Designing a minibinder against a response regulator receiver protein

How does a small helical protein hold on to a surface where oily and charged side chains lie side by side? That is the problem posed by this site on a response regulator receiver protein from Pleurocapsales. Its helices and loops present leucine, isoleucine and methionine among acids, amides and a lysine. Covering nonpolar groups is generally favorable, whereas taking water away from polar ones carries a cost unless they find new partners. All structures and binding effects described here are predicted by computation, and none is measured in a laboratory.

The target sequence is: MMTKSSQSVRLLIVEDYPDNRELLMIMLQAIGYQPDWVSNGQEAIALLEEQQYDVILMDCQMPEMDGYEATRVIRQREKSQRHTIIIGLTAHVMKGDRQKCLDAGMDDYLSKPIDLDKLIKILDNWLQTLAE

The starting binder, 88 residues long, is: SPLKKATPEQKAFFDEVKERMAEVLRALKASYYSDKVSLEDVEKLLDDTLAFIDEHKEYALGYEAFLGEFLELAGNYATAIELVRLKQ

The predicted pose of the binder on its target:
């Protein structure tokens, strides 16, 4: 009851590689989300000027503006007025990769290729915080 | 390219794997968005791709990490197929 339903969740995918994006769209739609998508960090920033999102899945490695830089810009614009949940998607799961995501202002991260079970669990975890 | 020093035969093998993986994704999209392809047919394409890889895996010698990336993707395709089946 207190958890926001997957149908009402505003989820944004930021991913520049079409095949990764298409697979992620299918997986998320199959579990009841209806995500929007953009293909780079600058498009994400521009979209956030027009739309509010509950969760962003942010690819960390993108050309021109990577996901870490995009996150820093989003946080600067949000200041204390709002906190969009940002989950990084990274190929790098080495020591320090978690801290790099956190230092940029991300709330959590997932390794690529995306494991659906881990994706479901991380979204469930963070969506609980939206009910409050 | 991770295949810069690969033989022509190894490059052809990985090109075929890439093409088959792209076909699985296209079939999954056709199944999910339009019902024009059965989910059973998507699963068969994935199974055929894995069988092709197993049958010709000697061509991945020295490139096992690169092949591993496709095998992880195949696992994610299998999970997506199962999830879509449960929603039907």
């Amino acid at each position: 009851m207190m958890t926001k339903s997957s149908q009402s969740v505003r989820l944004l995918i930021v991913e520049d590689y079409p095949d990764n994006r298409e697979l992620l769209m299918i997986m998320l739609q199959a579990i009841g989300y209806q995500p929007d998508w953009v293909s780079n960090g600058q498009e994400a920033i521009a979209l956030l000027e027009e739309q509010q999102y509950d969760v962003i899945l942010m690819d960390c490695q993108m050309p021109e503006m990577d996901g870490y830089e995009a996150t820093r810009v989003i946080r600067q614009r949000e200041k204390s007025q709002r906190h969009t949940i940002i989950i990084g998607l990274t190929a790098h799961v080495m020591k320090g990769d978690r801290q790099k995501c956190l230092d940029a202002g991300m709330d959590d991260y997932l390794s690529k290729p995306i494991d659906l079970d881990k994706l479901i669990k991380i979204l469930d975890n963070w969506l609980q915080t939206l009910a409050e | 390219s991770p295949l810069k020093k690969a033989t022509p035969e190894q490059k052809a093998f990985f090109d075929e794997v890439k093409e088959r993986m792209a076909e699985v994704l296209r079939a999954l999209k056709a199944s999910y968005y339009s019902d024009k392809v059965s989910l059973e047919d998507v699963e068969k394409l994935l199974d055929d791709t894995l069988a092709f890889i197993d049958e010709h895996k000697e061509y991945a010698l020295g490139y096992e990490a690169f092949l591993g990336e496709f095998l992880e993707l195949a696992g994610n395709y299998a999970t997506a197929i199962e999830l879509v089946r449960l929603k039907q």

The binder meets the target with its first and third helices. Each step makes one or two substitutions in the baseline, the best binder so far, and is judged against it.

Step 1 combines L28F and K87L, and predicted affinity falls sharply. In the baseline, binder L28 in the first helix rests on target I26, and binder K87 in the third lies against target A30. The variant cannot be placed reliably on the target, so its contacts are unknown and neither substitution can be singled out.

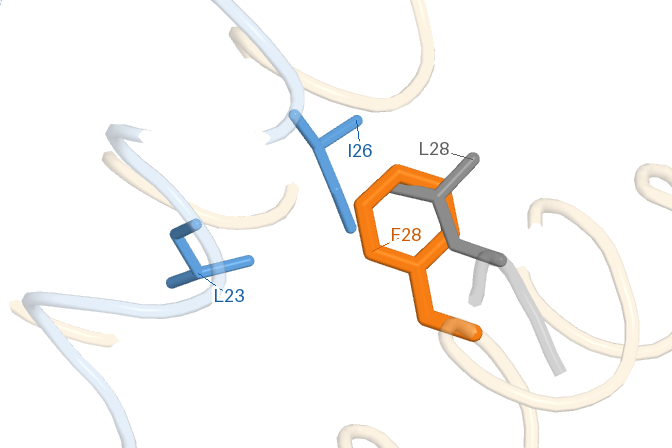
L28F beside target L23 and I26, with the old side chain in gray, the new one in orange and target residues in blue. Each close-up shows one of several predicted models, with close polar atoms joined by dashes; the text counts only contacts that most of the models share.

Step 2 pairs L28F with E72K and is expected to reduce affinity. E72K reverses the charge of a third-helix residue that touches target P113. Again the binding geometry is uncertain. L28F is common to both losses, which suggests that a ring fits poorly against target I26, but it is never tested alone.

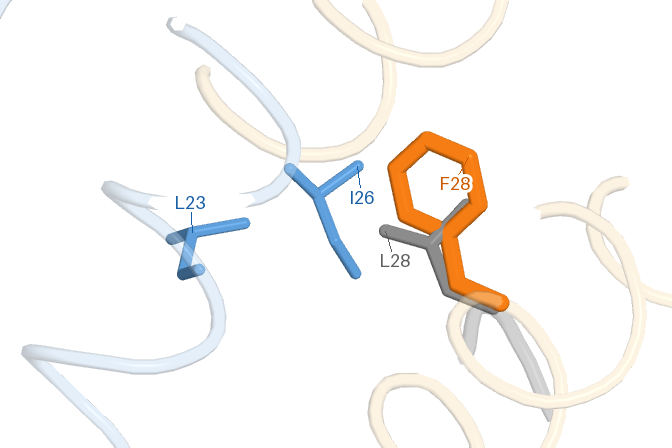
L28F with target L23 and I26.

In step 3, Y32K and L83I give a much poorer predicted binder. Binder Y32 lies across target I26, Q29 and A30 and hydrogen bonds to the backbone of the latter two, while binder L83 meets target A30, I31 and L116. Trading a ring for a charged chain and moving a branch toward the backbone could each disturb this packing, though there is no dependable model of the new complex.

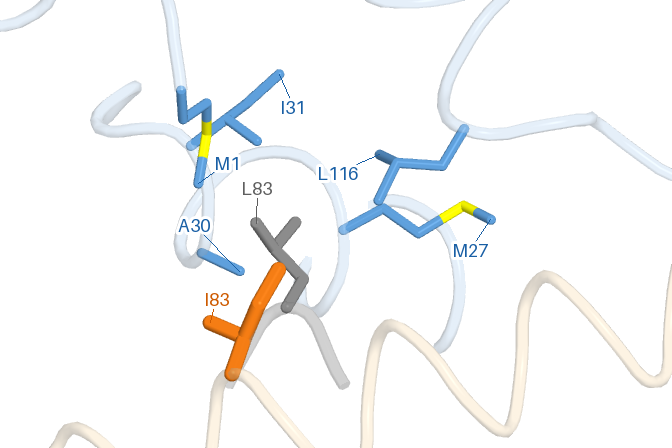
L83I among target M27, A30, I31 and L116.

Step 4, K29Y with K87M, is predicted to be strongly deleterious. Binder K29 touches target E22 and I26 and forms a salt bridge with E22, which tyrosine cannot do. Methionine removes another positive charge, beside target A30. The lost bridge is a plausible cause, but the variant's placement is unresolved. The starting design remains the baseline.

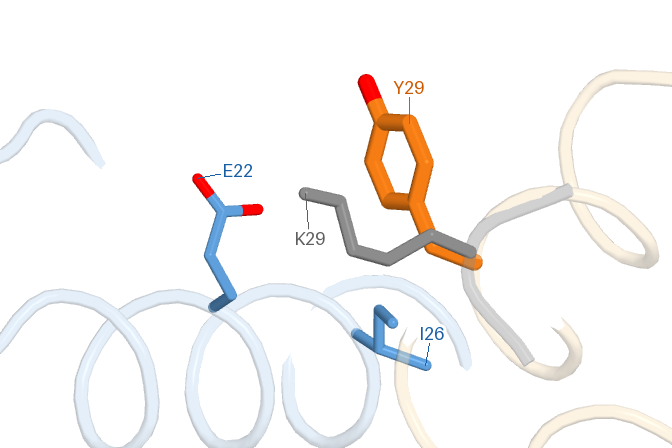
K29Y near target E22 and I26, with the variant overlaid on the earlier design's pose.

Step 5 introduces V24L and Y32F, and predicted affinity rises substantially. Binder position 24, in the first helix, has no consistent target contact before or after. Binder F32 gives up the tyrosine's hydrogen bonds but still covers target I26, Q29 and A30, so the hydroxyl appears dispensable.

Elsewhere, binder L25 shifts from target L23 to E22, and binder K29 loses its packing against target E22 and I26. Binder E72 and N76 gain contact with target K112 and P113, respectively. The binder may be settling differently, through either substitution or both. Both are carried forward.

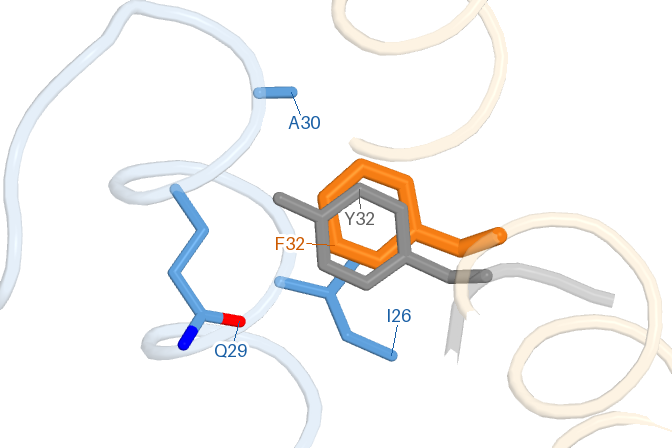
Y32F against target I26, Q29 and A30.

Step 6, L86M with K87A, is expected to enhance affinity. Both residues sit at the end of the third helix and keep their partners, target L116 for position 86 and target A30 for position 87. The contacts therefore do not explain the gain, although methionine's flexibility or alanine's preference for helices might contribute. Both substitutions join the baseline.

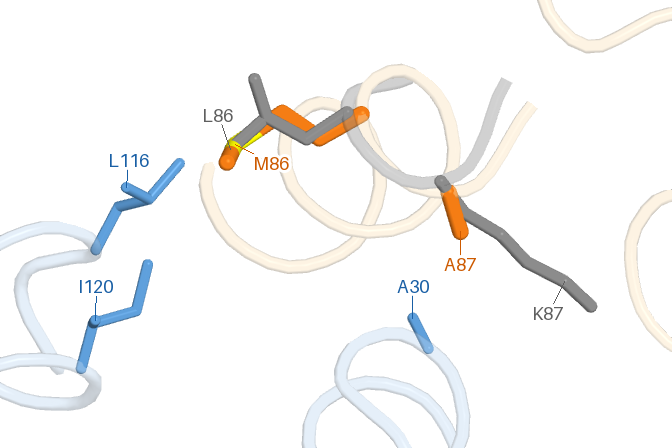
L86M and K87A with target A30, L116 and I120.

With F32M and L83M in step 7, predicted affinity decreases steeply. Binder M32 retains target I26 but no longer reaches Q29 or A30, and binder M83 exchanges target I120 for L119. Binder Y33 also loses its contact with target I26 and its hydrogen bond to Q29, while binder L25 leaves target D19. The ring at 32 may help position its neighbor, but its effect cannot be separated from that of L83M.

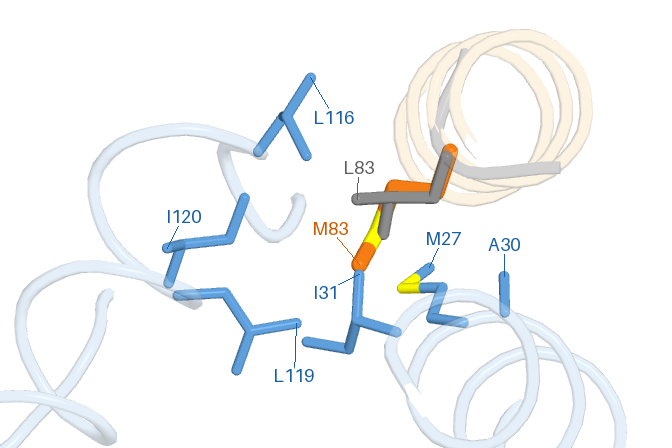
L83M among target M27, I31, L116, L119 and I120.

Step 8 makes F32L and L83E, yielding a far poorer predicted binder. Leucine offers less surface than the ring it replaces, and glutamate puts a charge where binder L83 touches the nonpolar target residues M27, I31, L116 and I120. Burying an unpaired acid there should be costly, though no trustworthy pose is available to support that reading.

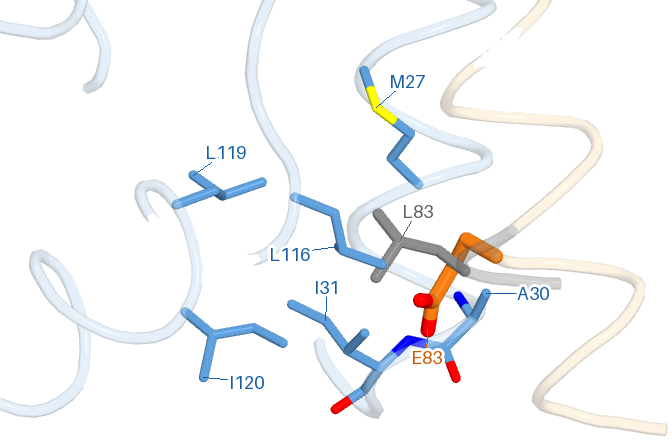
L83E facing target M27, I31, L116 and I120.

Step 9 makes the single substitution L83A, and predicted affinity increases. Alanine keeps target L116 and gives up M27, I31 and I120. Meanwhile binder M86 picks up target I120, and binder N76 gains a hydrogen bond to target N20. Binder E82 also comes near target D117, a potentially repulsive pairing of acids.

A reasonable inference is that the smaller side chain lets the third helix seat better as a whole. A residue can touch a broad hydrophobic patch and still be too large for its place. The baseline now carries A83.

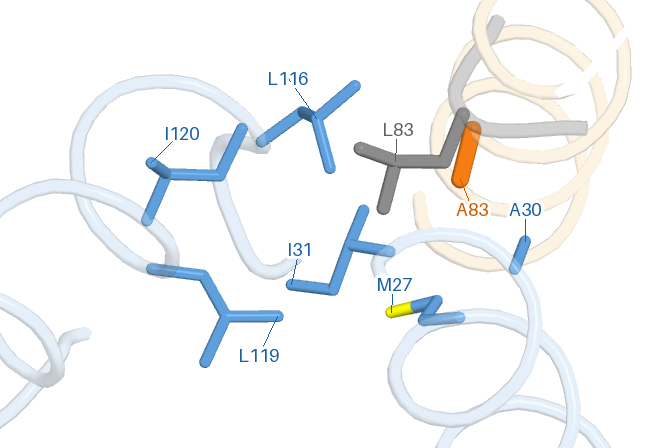
L83A with target M27, I31, L116 and I120.

Step 10, E72F with Y77H, is predicted to be neutral. Binder F72 cannot keep the glutamate's salt bridge to target K112, but it lies against target K112 and P113 and reaches A91. Binder H77 stays on target L23, now joined by binder L25, L73 and N76, although N76 leaves target P113. New packing may offset the lost charge pair. The baseline is unchanged.

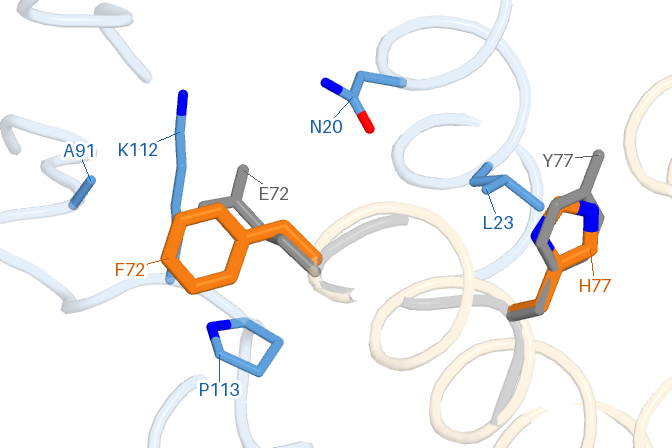
E72F and Y77H near target L23, A91, K112 and P113.

K29R, in step 11, leaves predicted affinity about the same. Arginine preserves the salt bridge to target E22 and adds some packing against that residue. Either positive side chain seems to serve, and the baseline keeps lysine.

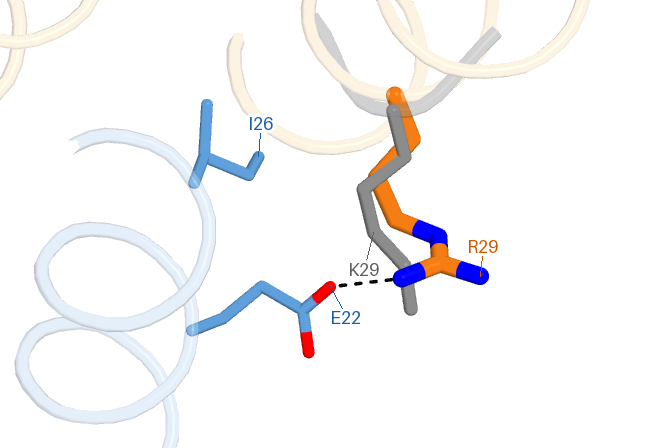
K29R beside target E22 and I26.

Step 12 combines K29L and E72Y, and predicted affinity falls markedly. Binder L29 only grazes target E22 and I26, and binder Y72 keeps target P113 but loses K112. The salt bridges at both positions disappear, as does the packing of binder Y33 against target Q29. Since step 10 tolerates a ring at 72, suspicion leans toward K29L, but tyrosine does not reproduce phenylalanine's contacts and may share the blame.

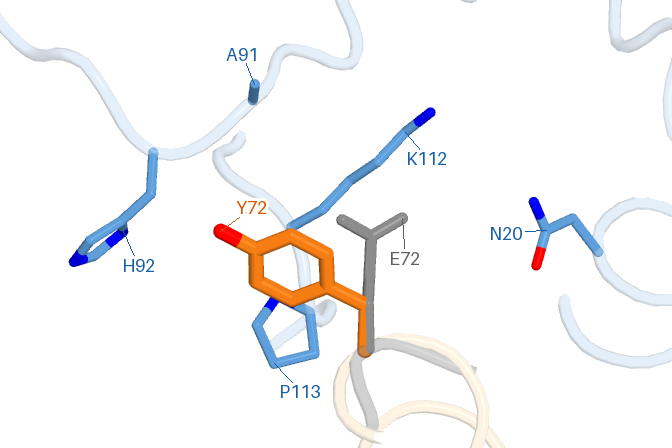
E72Y near target N20, A91, K112 and P113.

In step 13, E72K and A83F are expected to reduce affinity greatly. Binder K72 has no lasting contact with the target, perhaps because target K112 now repels it. Binder F83 extends beyond target L116 to M27, I31 and L119, and binder M86 gains target I31. Farther back along the helix, binder L73 loses target D19 and binder N76 loses target M27 and P113. Repulsion, added bulk or both could be lifting that stretch away.

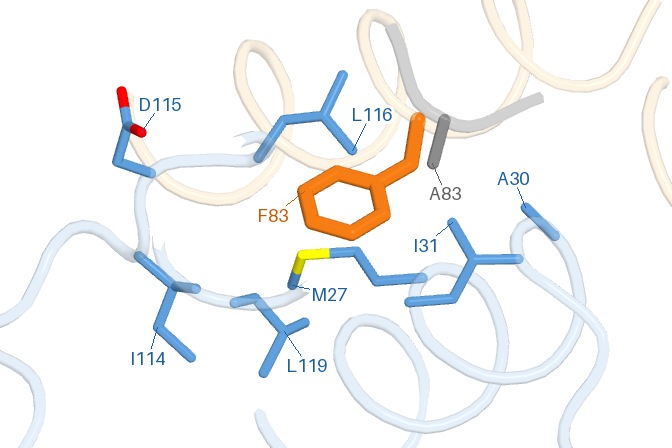
A83F among target M27, I31, L116 and L119.

Step 14 tests A83M alone, and it is predicted to be highly deleterious. Methionine adds target M27, I31 and L119 to alanine's contact with L116, yet the hydrogen bond from binder N76 to target N20 disappears. Binder E82 also moves away from target D117, with no net benefit. This reverses part of step 9 and supports the idea that bulk at 83 unseats the helix.

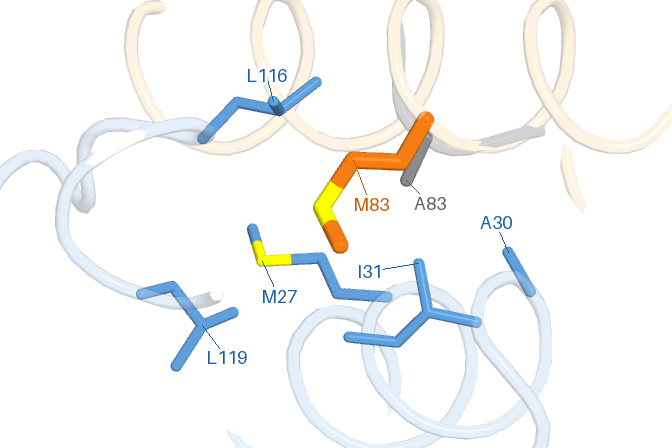
A83M with target M27, I31, L116 and L119.

Step 15 brings M21F and Y77F, with essentially no change in predicted affinity. Binder position 21, in the first helix, makes no regular target contact in either form. Binder F77 rests on target L23 as tyrosine does, suggesting that this contact has little need of the hydroxyl. Neither substitution is kept.

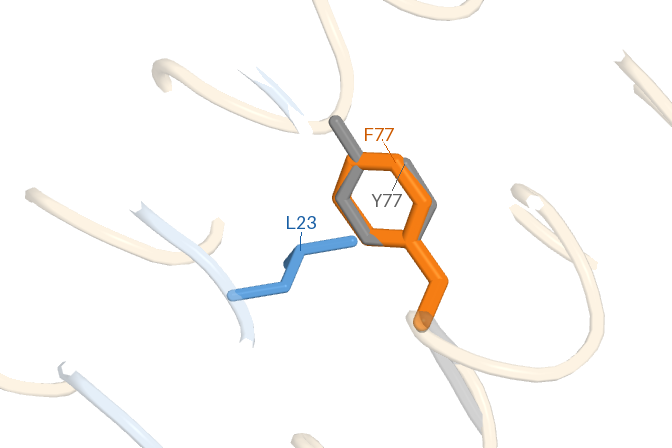
Y77F against target L23.

L25Y and G75W, in step 16, produce a much poorer predicted binder. Binder L25 touches target D19 and E22, whereas Y25 leaves D19 and both contacts and hydrogen bonds to E22. Binder W75 presses on target P113, which glycine hardly reaches, and binder A83 gains target M27. However, binder K29 loses its salt bridge to target E22, and binder E72 and N76 lose their packing against target K112 and M27, respectively. The large rings may win their contacts by displacing more useful ones.

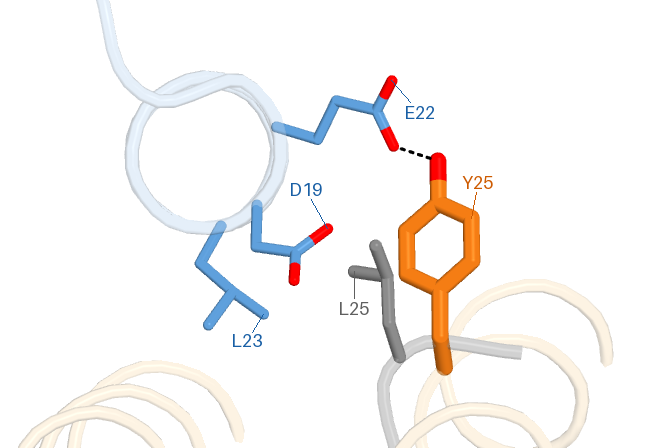
L25Y beside target D19, E22 and L23.

Step 17 makes F32K alone, and predicted affinity decreases. Where the ring covers target I26, Q29 and A30, lysine merely brushes I26 and Q29. Binder Y33 loses its hold on those same two residues, including the hydrogen bond to Q29. This echoes step 7 and suggests that binder F32 and Y33 work as an aromatic pair against the target helix.

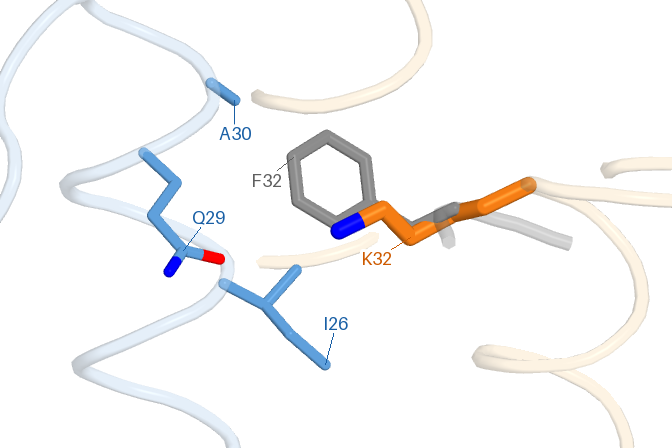
F32K with target I26, Q29 and A30.

In step 18, A83V is expected to reduce affinity severely. Valine keeps target L116 and adds M27, but binder N76 loses target M27, binder M86 loses target I120, and binder E82 draws away from target D117. Even this modest enlargement appears to interfere with neighboring contacts, and valine's weaker preference for helices may add to the cost.

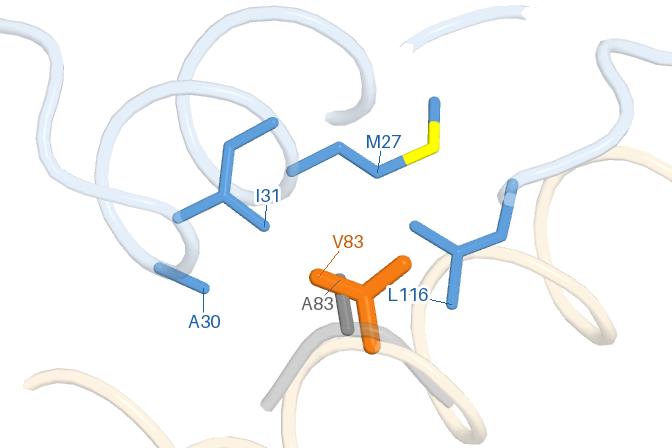
A83V among target M27, A30, I31 and L116.

Step 19, V84I, is predicted to be neutral. Binder V84, in the third helix, only skims target I26 and A30. Isoleucine makes firmer contact with I26, and binder L73 gains target L23, but the extra packing brings no clear advantage. The baseline keeps valine.

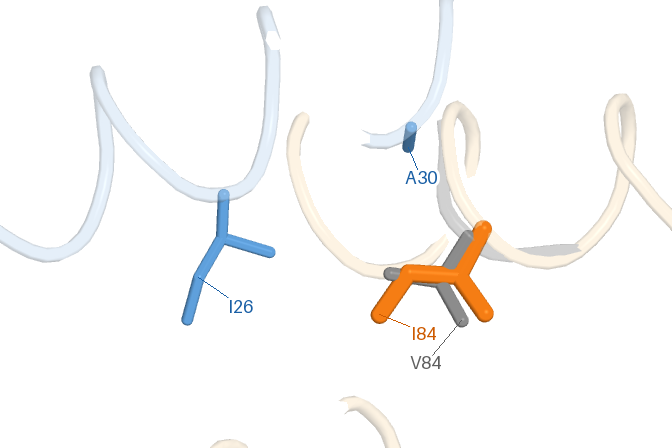
V84I near target I26 and A30.

The best design overall is the one from step 9, carrying V24L, Y32F, L83A, L86M and K87A. It is a far better predicted binder than the starting design, and its interface is modelled with confidence.

Its sequence is: SPLKKATPEQKAFFDEVKERMAELLRALKASFYSDKVSLEDVEKLLDDTLAFIDEHKEYALGYEAFLGEFLELAGNYATAIEAVRMAQ

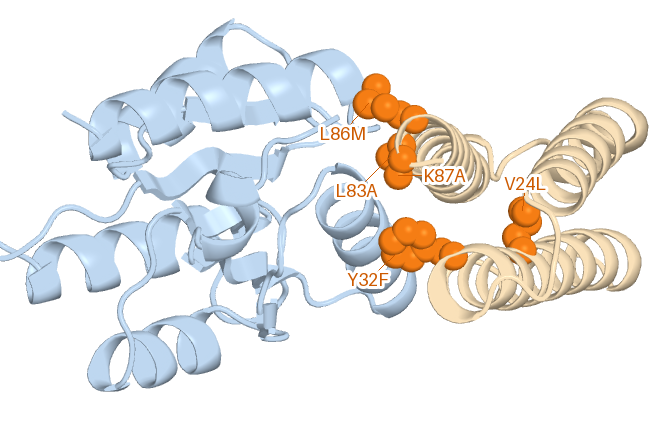
The final complex, with the target in pale blue, the binder in pale orange and the side chains that differ from the start as orange spheres.

On the binder's first helix, the predictions favor nonpolar cover for target I26, Q29 and A30, supplied by L28, F32 and Y33, with Y33 also hydrogen bonding to Q29. They favor lysine or arginine at binder position 29, opposite target E22. Lysine at 32 is best avoided. Methionine or leucine at 32 and rings at 25 or 28 are also suspect, though they appear only in paired substitutions.

On the third helix, the favored design uses N76 to hydrogen bond to target N20, and both N76 and T79 to engage the backbone of target I114. Binder E72 pairs with target K112, and while phenylalanine there appears tolerable, both variants with lysine fare worse. Binder position 77 seems to accept several rings against target L23, and binder M86 and A87 cover target L116, I120 and A30. The clearest predicted preference is for alanine at binder position 83, where leucine, methionine and valine all do worse: it is best kept small, even though the target surface facing it is hydrophobic.